# Changing a nanobody against crayfish janus-A

The target is sex-regulated protein janus-A from the crayfish Cherax quadricarinatus.

Target sequence: MILLLYQLCYFPLLLVSHCWLCEPPRAMASLLGKVDDVDIDSGTFKYILIKVHHSPPEGTETSKFITRGYRSASFHSDVYDQVVPGIEKLGLDCECVGGGRIQHNPDTKTIEVYGYSQGYGKADHSITVGLLKAKYPDYNKITFSNDGY

Starting nanobody: QVQLQESGGGLVQAGGSLRLSCTTSGFIRHNRETSWFRQAPGEEREFVGAIDWIDGSTDYADSVKGRFTISRDNAKNTFYLQMNSLKTEDTAVYYCAKKKYRSVGYSVEIYAYWGQGTQVTVSS

Folding the sequences together gives this model.
């Protein structure tokens, strides 16, 4: 029955269009895609820039930058200690490529990135700002300075 | 737990050579870099050089470039510091050290694991 087959195909298509499980696993298959690009608190805190590597046994090595920063961290190494285990559990490699400080004011929708880490050195804050602009496209001001601590 | 053991220190005349060894255990494959540091009496620890265990790449402090060579033997979990053309200013306790996690830079404060050190004395 052509009409019956049409109704069954139409009904499953409607369920598929409203379920995230119908999204292709390919968009979620990248191990790098399982790591959030940005995870930061509000307020003023130390941050680090991390290069995350995926080095499959066959194929090309890939990487991306991520940023992490938490008010609870006394040192930049405390941020890194908190982050690495979860990423390494996915079979990915972390490389801290510098740090600094972020001032994040959600009330005014502003972020300022500045400073450096004594241990890890100064991050390329322009990379950090790029990540932040993608996460917070509605923010009024996201800038960096190479001055300060 | 990461453990580091140095050996091979001793007394050597200026112009001479010495090879130090560092045996490592318990390292995680994602943290594949190990470094040599040294500390002269009354001074702070200073970076000497580092090796990546996977690709064998090395980096050296300017003060030792061309005289010191780092190599590895992955089967023995051992890496070496070959020191040639030794000078009296190379006299120090030599440490092998490992970061907790991979990062750029060689600041002492980012190293979490240290060996006990081995004395190298270069006489004139």
């Amino acid at each position: 029955m052509i009409l019956l087959l049409y109704q069954l195909c139409y009904f499953p298509l409607l369920l598929v269009s409203h379920c995230w499980l119908c999204e292709p696993p390919r968009a979620m298959a990248s191990l790098l895609g399982k790591v959030d690009d940005v995870d930061i608190d509000s307020g003023t805190f130390k941050y680090i820039l991390i290069k995350v590597h995926h080095s499959p046994p066959e194929g090309t090595e890939t990487s991306k930058f991520i940023t992490r920063g938490y008010r609870s961290a006394s040192f930049h190494s405390d941020v890194y200690d908190q982050v690495v285990p979860g990423i390494e559990k996915l079979g990915l490699d972390c490389e801290c490529v510098g740090g600094g400080r972020i001032q994040h004011n959600p009330d005014t929708k502003t972020i300022e990135v500045y400073g450096y880490s004594q241990g890890y050195g100064k991050a390329d804050h322009s990379i950090t700002v790029g990540l932040l602009k993608a996460k917070y496209p509605d923010y009024n001001k996201i800038t960096f300075s190479n001055d300060g601590y | 737990q990461v453990q580091l053991q140095e050996s091979g220190g001793g007394l050597v005349q200026a112009g001479g050579s010495l090879r130090l060894s560092c045996t490592t255990s318990g390292f995680i494959r994602h943290n594949r870099e190990t470094s040599w540091f040294r500390q002269a009496p009354g001074e702070e620890r200073e970076f000497v050089g580092a090796i990546d265990w996977i690709d064998g790449s090395t980096d050296y402090a300017d003060s030792v470039k061309g005289r010191f060579t780092i190599s590895r033997d992955n089967a023995k979990n051992t890496f070496y510091l070959q020191m040639n053309s030794l000078k009296t200013e190379d006299t120090a306790v030599y440490y092998c050290a490992k970061k907790k996690y991979r990062s750029v830079g060689y600041s002492v404060e980012i190293y979490a694991y240290w060996g006990q050190g081995t004395q190298v004395t270069v006489s004139s």

The target's site spans a helix (Tyr80, Asp81, Val84, Glu88), strands (His53, Asp93 to Val97) and a loop (Gln118 to Tyr120). Numbering is sequential along each chain, with no antibody scheme.

All structures and binding outcomes here are computed, not measured. Each mutant is made from, and compared with, the parent sequence, meaning the best design so far.

## H30R and V104T

Q: The binder's His30, in CDR1, touches target Glu88 and hydrogen-bonds to Asp93. Its Val104, in CDR3, pairs backbones with target Cys96 and touches Val97. For binding, is this mutant an upgrade or a downgrade?

A: A predicted upgrade, and both changes carry forward. Arg30 forms salt bridges with both acids. Thr104 adds a hydrogen bond to the target's Tyr120 backbone, while binder Ser107 loses target Gly119. Charge pairing plausibly helps, but neither change is tested alone.

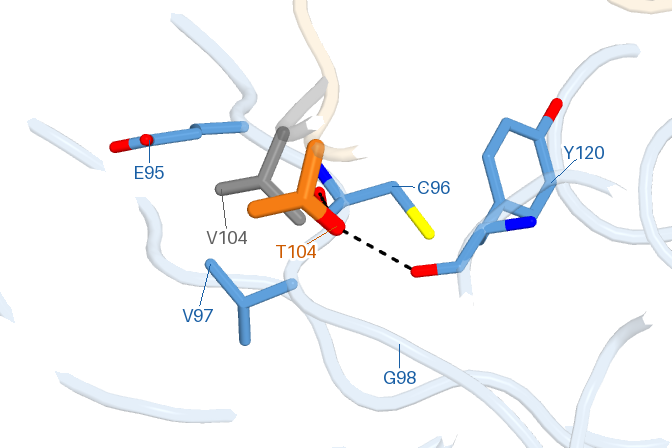
V104T near target Cys96, Val97 and Tyr120, with the old side chain gray, the new one orange and target residues blue. Throughout, dashed lines are the polar contacts of just the one model drawn; the text goes by what most predictions agree on, which may be fewer bonds.

## R30H and Y101R

Q: Binder Arg30 pairs with target Glu88 and Asp93, and CDR3's Tyr101 rests on target Tyr80, Asp81 and Val84. Do R30H and Y101R disrupt association?

A: Yes, predicted association weakens, so the parent sequence stays. Arg101 gains a salt bridge to Asp81, but His30 gives up two, which may outweigh it.

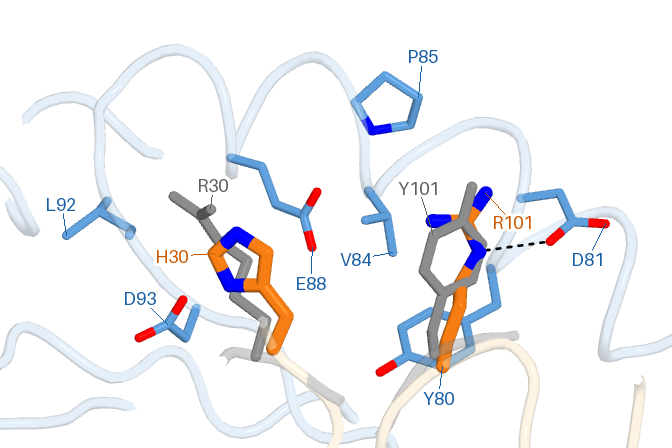
Y101R and R30H with target Tyr80, Asp81, Val84, Glu88 and Asp93.

## R29S and Y101L

Q: CDR1's Arg29 has no steady partner, while Tyr101 lies against the target helix. How does the R29S, Y101L mutant stack up against the parent sequence?

A: Far behind in predicted binding, and it is dropped. No reliable bound arrangement emerges. Leucine may cover the helix less well than an aromatic ring, though the lost charge could also matter.

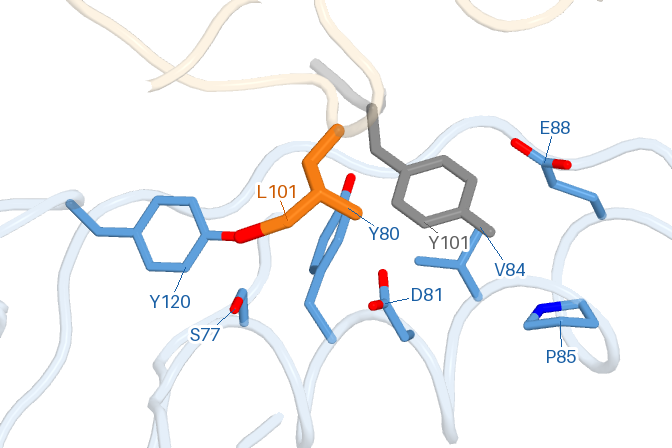
Y101L beside target Tyr80, Asp81 and Val84.

## I28T and W53S

Q: Neither Ile28 in CDR1 nor Trp53 in CDR2 touches the target consistently. Is making both small and polar an upgrade or a downgrade?

A: An upgrade in modelled binding, and both changes are kept. Neither new residue makes steady contact. Binder Tyr101 gains a hydrogen bond to target Asp81, and binder Arg102 reaches target His53. Binder Arg30 loses its packing against target Glu88 and its bridge to Asp93. Any benefit seems indirect, perhaps through loop shape.

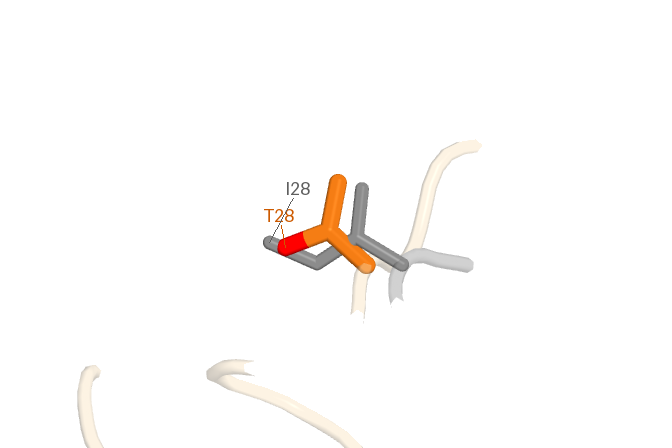
I28T, with no target residue near enough to draw.

## R102K and S103D

Q: CDR3's Arg102 touches target His53, forms a salt bridge with Glu95, and hydrogen-bonds through its backbone to Tyr80 and Cys96. Binder Ser103 sits against target Cys96 and Tyr120. Do R102K and S103D disrupt association?

A: Yes, severely in the prediction, and the mutant is discarded with no dependable placement. Lysine keeps the charge but lacks arginine's flat, multiply bonding tip, and aspartate brings negative charge to an acidic site. Either could be responsible.

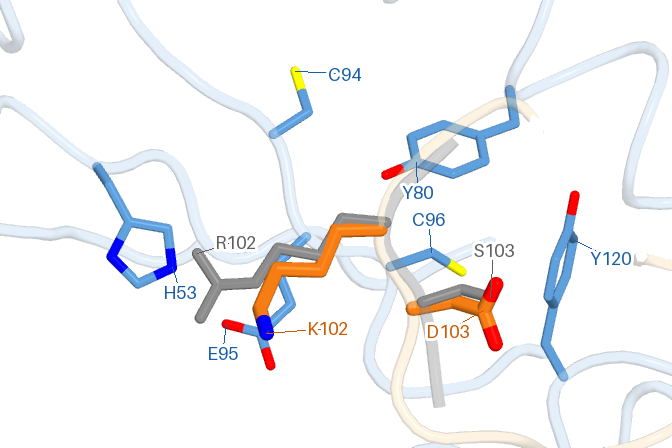
R102K and S103D among target His53, Glu95, Cys96 and Tyr120.

## S103W and G105H

Q: Binder Ser103 contacts target Cys96 and Tyr120, and CDR3's Gly105 only grazes target Gly119 and Tyr120. How do S103W and G105H compare with the parent sequence?

A: Far behind it on computed binding, so neither stays. Trp103 adds target Tyr80, and His105 touches target Tyr120 and Gly121, bonding to the former's backbone. Yet binder Arg102 loses target His53, and binder Thr104 and Ser107 lose hydrogen bonds while gaining other contacts. The bulk probably displaces CDR3.

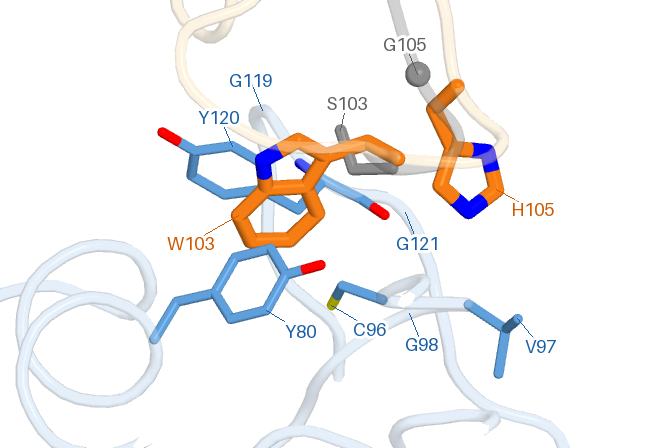
S103W and G105H near target Tyr80, Cys96, Tyr120 and Gly121.

## R29K and R30M

Q: Binder Arg29 now forms a salt bridge with target Asp93, as Arg30 does with Glu88. Are R29K and R30M an upgrade or a downgrade?

A: A predicted downgrade, leaving the parent sequence in place. Lys29 finds no steady partner, and Met30 touches both acids without pairing their charges. The binder also loses its hydrogen bond to target Asp81 and contact with His53. The missing salt bridges are the likeliest cost.

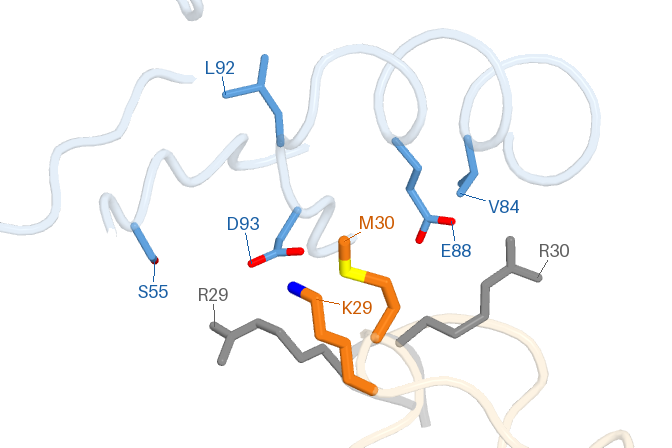
R30M and R29K near target Glu88 and Asp93.

## Y101R and T104R

Q: Binder Tyr101 covers the helix and hydrogen-bonds to target Asp81. Binder Thr104 contacts target Cys96, Val97 and Tyr120. Does arginine at both positions disrupt association?

A: No, predicted association is about the same, and the parent sequence stays. Arg101 forms a salt bridge with Asp81 while still touching Tyr80 and Val84, and Arg104 loses the Tyr120 bond. Target Asp93 switches from binder Arg29 to Arg30. Gains and losses may cancel.

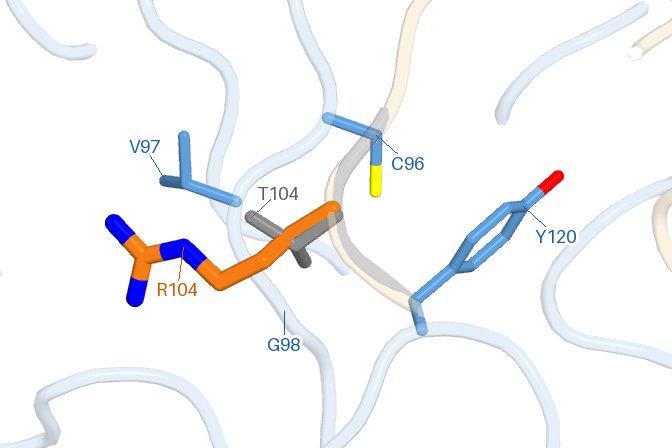
T104R beside target Cys96, Val97 and Tyr120.

## R102S and E109T

Q: The binder's Arg102 side chain engages target His53 and Glu95, while CDR3's Glu109 skims target Gln118 and Gly119. Where does the R102S, E109T mutant stand against the parent sequence?

A: Behind it in modelled binding, and it is set aside. Ser102 keeps both backbone bonds but reaches neither His53 nor Glu95, a likely cause. Binder Tyr101 and Ser107 also lose a hydrogen bond each.

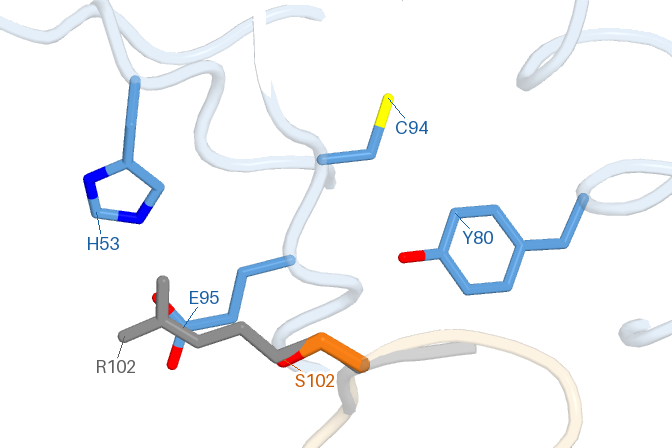
R102S with target His53, Tyr80 and Glu95.

## T104V and G105A

Q: Binder Thr104 lies along target Cys96 and Val97 and bonds to the Tyr120 backbone. Binder Gly105 hardly meets the target loop. Are T104V and G105A an upgrade or a downgrade?

A: A computed upgrade, and both enter the parent sequence. Val104 gives up the Tyr120 bond but touches target Glu95, Ala105 rests against Tyr120, and binder Ser107 bonds to the target's Gly119 backbone. Modest nonpolar packing seems to suit this spot, though the credit cannot be divided.

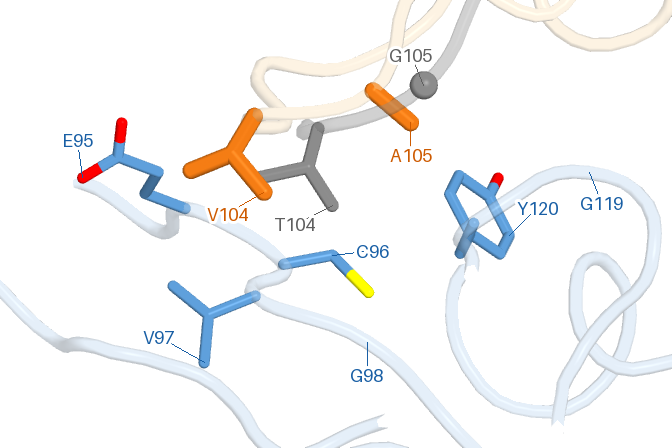
T104V and G105A near target Glu95, Val97, Gly119 and Tyr120.

## R102S and S103T

Q: Binder Arg102 holds target His53 and Glu95, and its neighbor Ser103 meets target Cys96 and Tyr120. Do R102S and S103T disrupt association?

A: Yes, predicted association falls sharply, with no convincing complex, and neither is kept. R102S did less harm alongside E109T, so threonine's extra methyl may crowd position 103, although the parent sequence also differs.

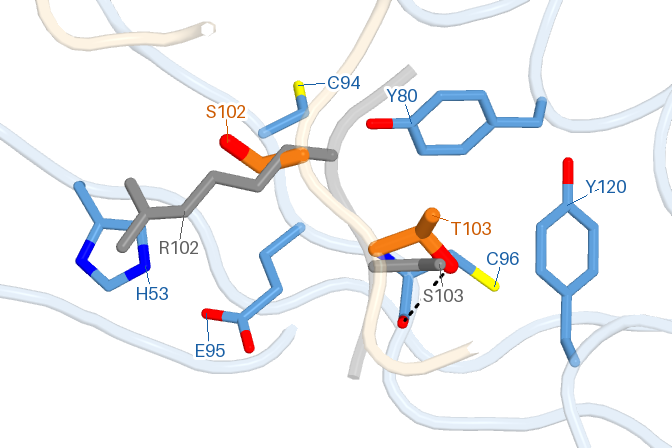
R102S and S103T among target His53, Glu95, Cys96 and Tyr120.

## R29K and I110F

Q: Binder Arg29 pairs with target Asp93, and CDR3's Ile110 leans on target Gly119 and Tyr120. How does the R29K, I110F mutant stack up?

A: Far behind the parent sequence in predicted binding, and it is dropped. It cannot be placed reliably. The earlier R29K mutant still docked, which casts suspicion on phenylalanine's bulk without isolating it.

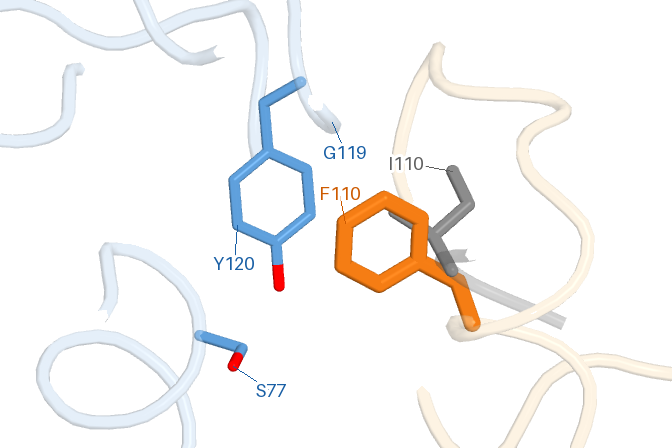
I110F near target Ser77, Gly119 and Tyr120.

## R102F and E109Q

Q: Binder Arg102 bridges to target Glu95. Binder Glu109 now touches target Gln118 and Gly119, bonding to the latter's backbone. Are R102F and E109Q an upgrade or a downgrade?

A: A large predicted downgrade, so the parent sequence stands. There is no trustworthy complex to inspect, but phenylalanine cannot form the salt bridge, which may explain part of the loss.

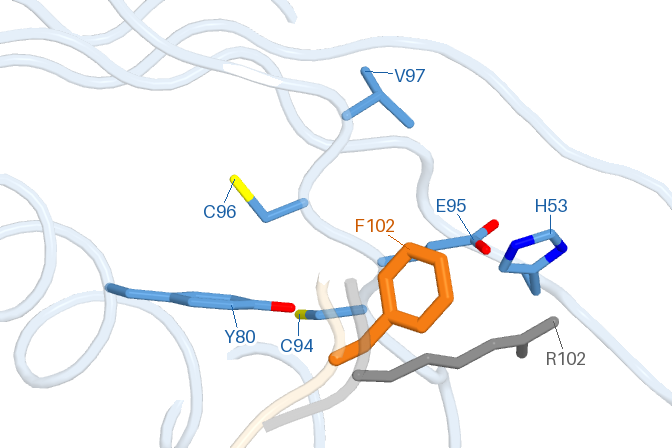
R102F laid onto the parent's pose, near target His53, Tyr80 and Glu95.

## R30H and V104R

Q: Binder Arg30 pairs with target Glu88, and binder Val104 lies against target Glu95 and Val97. Do R30H and V104R disrupt association?

A: Yes, modelled association weakens, and neither is retained. His30 makes a hydrogen bond in place of the salt bridge. Arg104 pairs with Glu95 but approaches the target's positive Lys51, and binder Tyr101 loses its hydrogen bond. Weaker charge pairing in CDR1 and repulsion in CDR3 could both contribute.

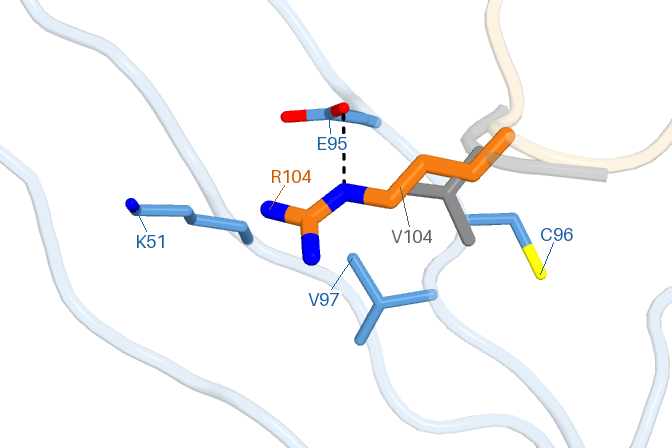
V104R beside target Lys51, Glu95 and Val97.

## R102N and V104G

Q: Binder Arg102 and Val104 both pair backbones with target Cys96, their side chains together covering His53, Glu95 and Val97. How do R102N and V104G compare with the parent sequence?

A: Far behind on computed binding, and both are discarded. Asn102 keeps only the backbone bonds, and Gly104 scarcely reaches Cys96. Lost packing and glycine's flexibility probably loosen the strand pairing.

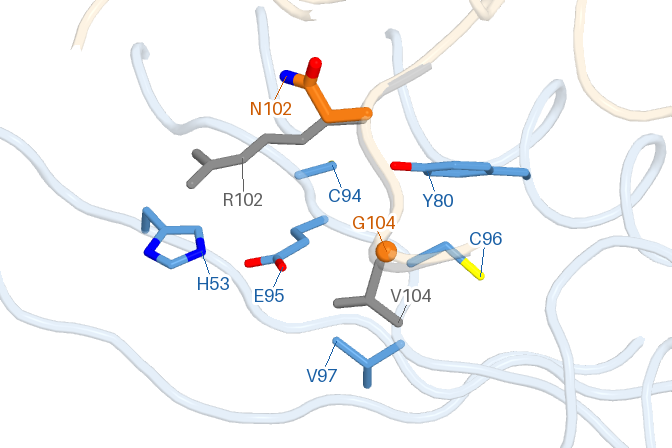
R102N and V104G with target His53, Glu95, Cys96 and Val97.

## R102Y and S107L

Q: Binder Arg102 engages target His53 and Glu95, while CDR3's Ser107 hydrogen-bonds to the backbone of target Gln118 and Gly119. Are R102Y and S107L an upgrade or a downgrade?

A: A steep predicted downgrade, with no credible bound arrangement, and neither is kept. Tyrosine lacks the positive charge and leucine the hydroxyl, so both may remove useful polar contacts.

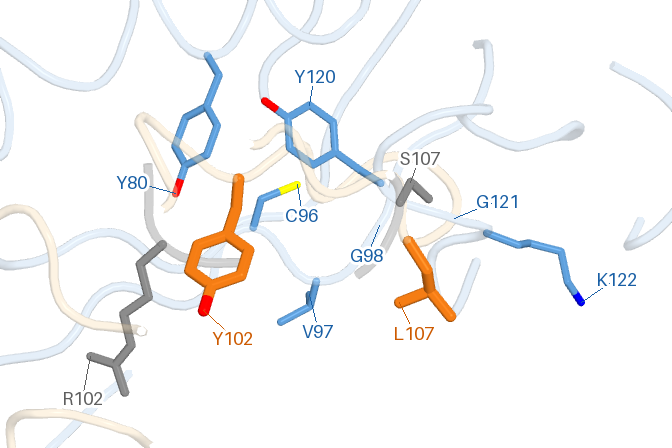
R102Y and S107L laid onto the parent's pose, near target Tyr80, Cys96 and Tyr120.

## The resulting design and what the target wants

The best design carries I28T, H30R, W53S and G105A. It is predicted to bind far better than the start, with a confidently modelled interface.

Final sequence: QVQLQESGGGLVQAGGSLRLSCTTSGFTRRNRETSWFRQAPGEEREFVGAIDSIDGSTDYADSVKGRFTISRDNAKNTFYLQMNSLKTEDTAVYYCAKKKYRSVAYSVEIYAYWGQGTQVTVSS

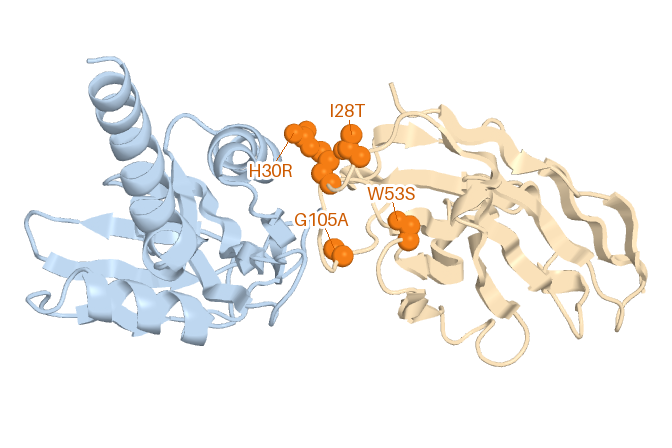
The whole final complex, with the target pale blue, the binder pale orange and side chains that differ from the start as orange spheres.

The predictions favor positive binder residues facing the target's acids: Arg29 at Asp93, Arg30 at Glu88, Lys100 at Asp81 and Arg102 at Glu95. Every mutant replacing Arg102 falls behind, though each carries a second change.

They also favor a CDR3 whose backbone pairs with target Cys96 at positions 102 and 104. Binder position 101 suits a large side chain that covers the helix and can bond to Asp81, such as tyrosine or possibly arginine. Compact Ser103, Val104 and Ala105 fit along the strand and loop, while Ser107, Glu109 and Ile110 meet target Gln118 to Tyr120. Away from the interface, small polar residues at binder positions 28 and 53 are favored as a pair.

The paired changes suggest avoiding loss of the CDR1 arginines, bulk or negative charge at 103, glycine at 104, and larger side chains at 105, 107 and 110.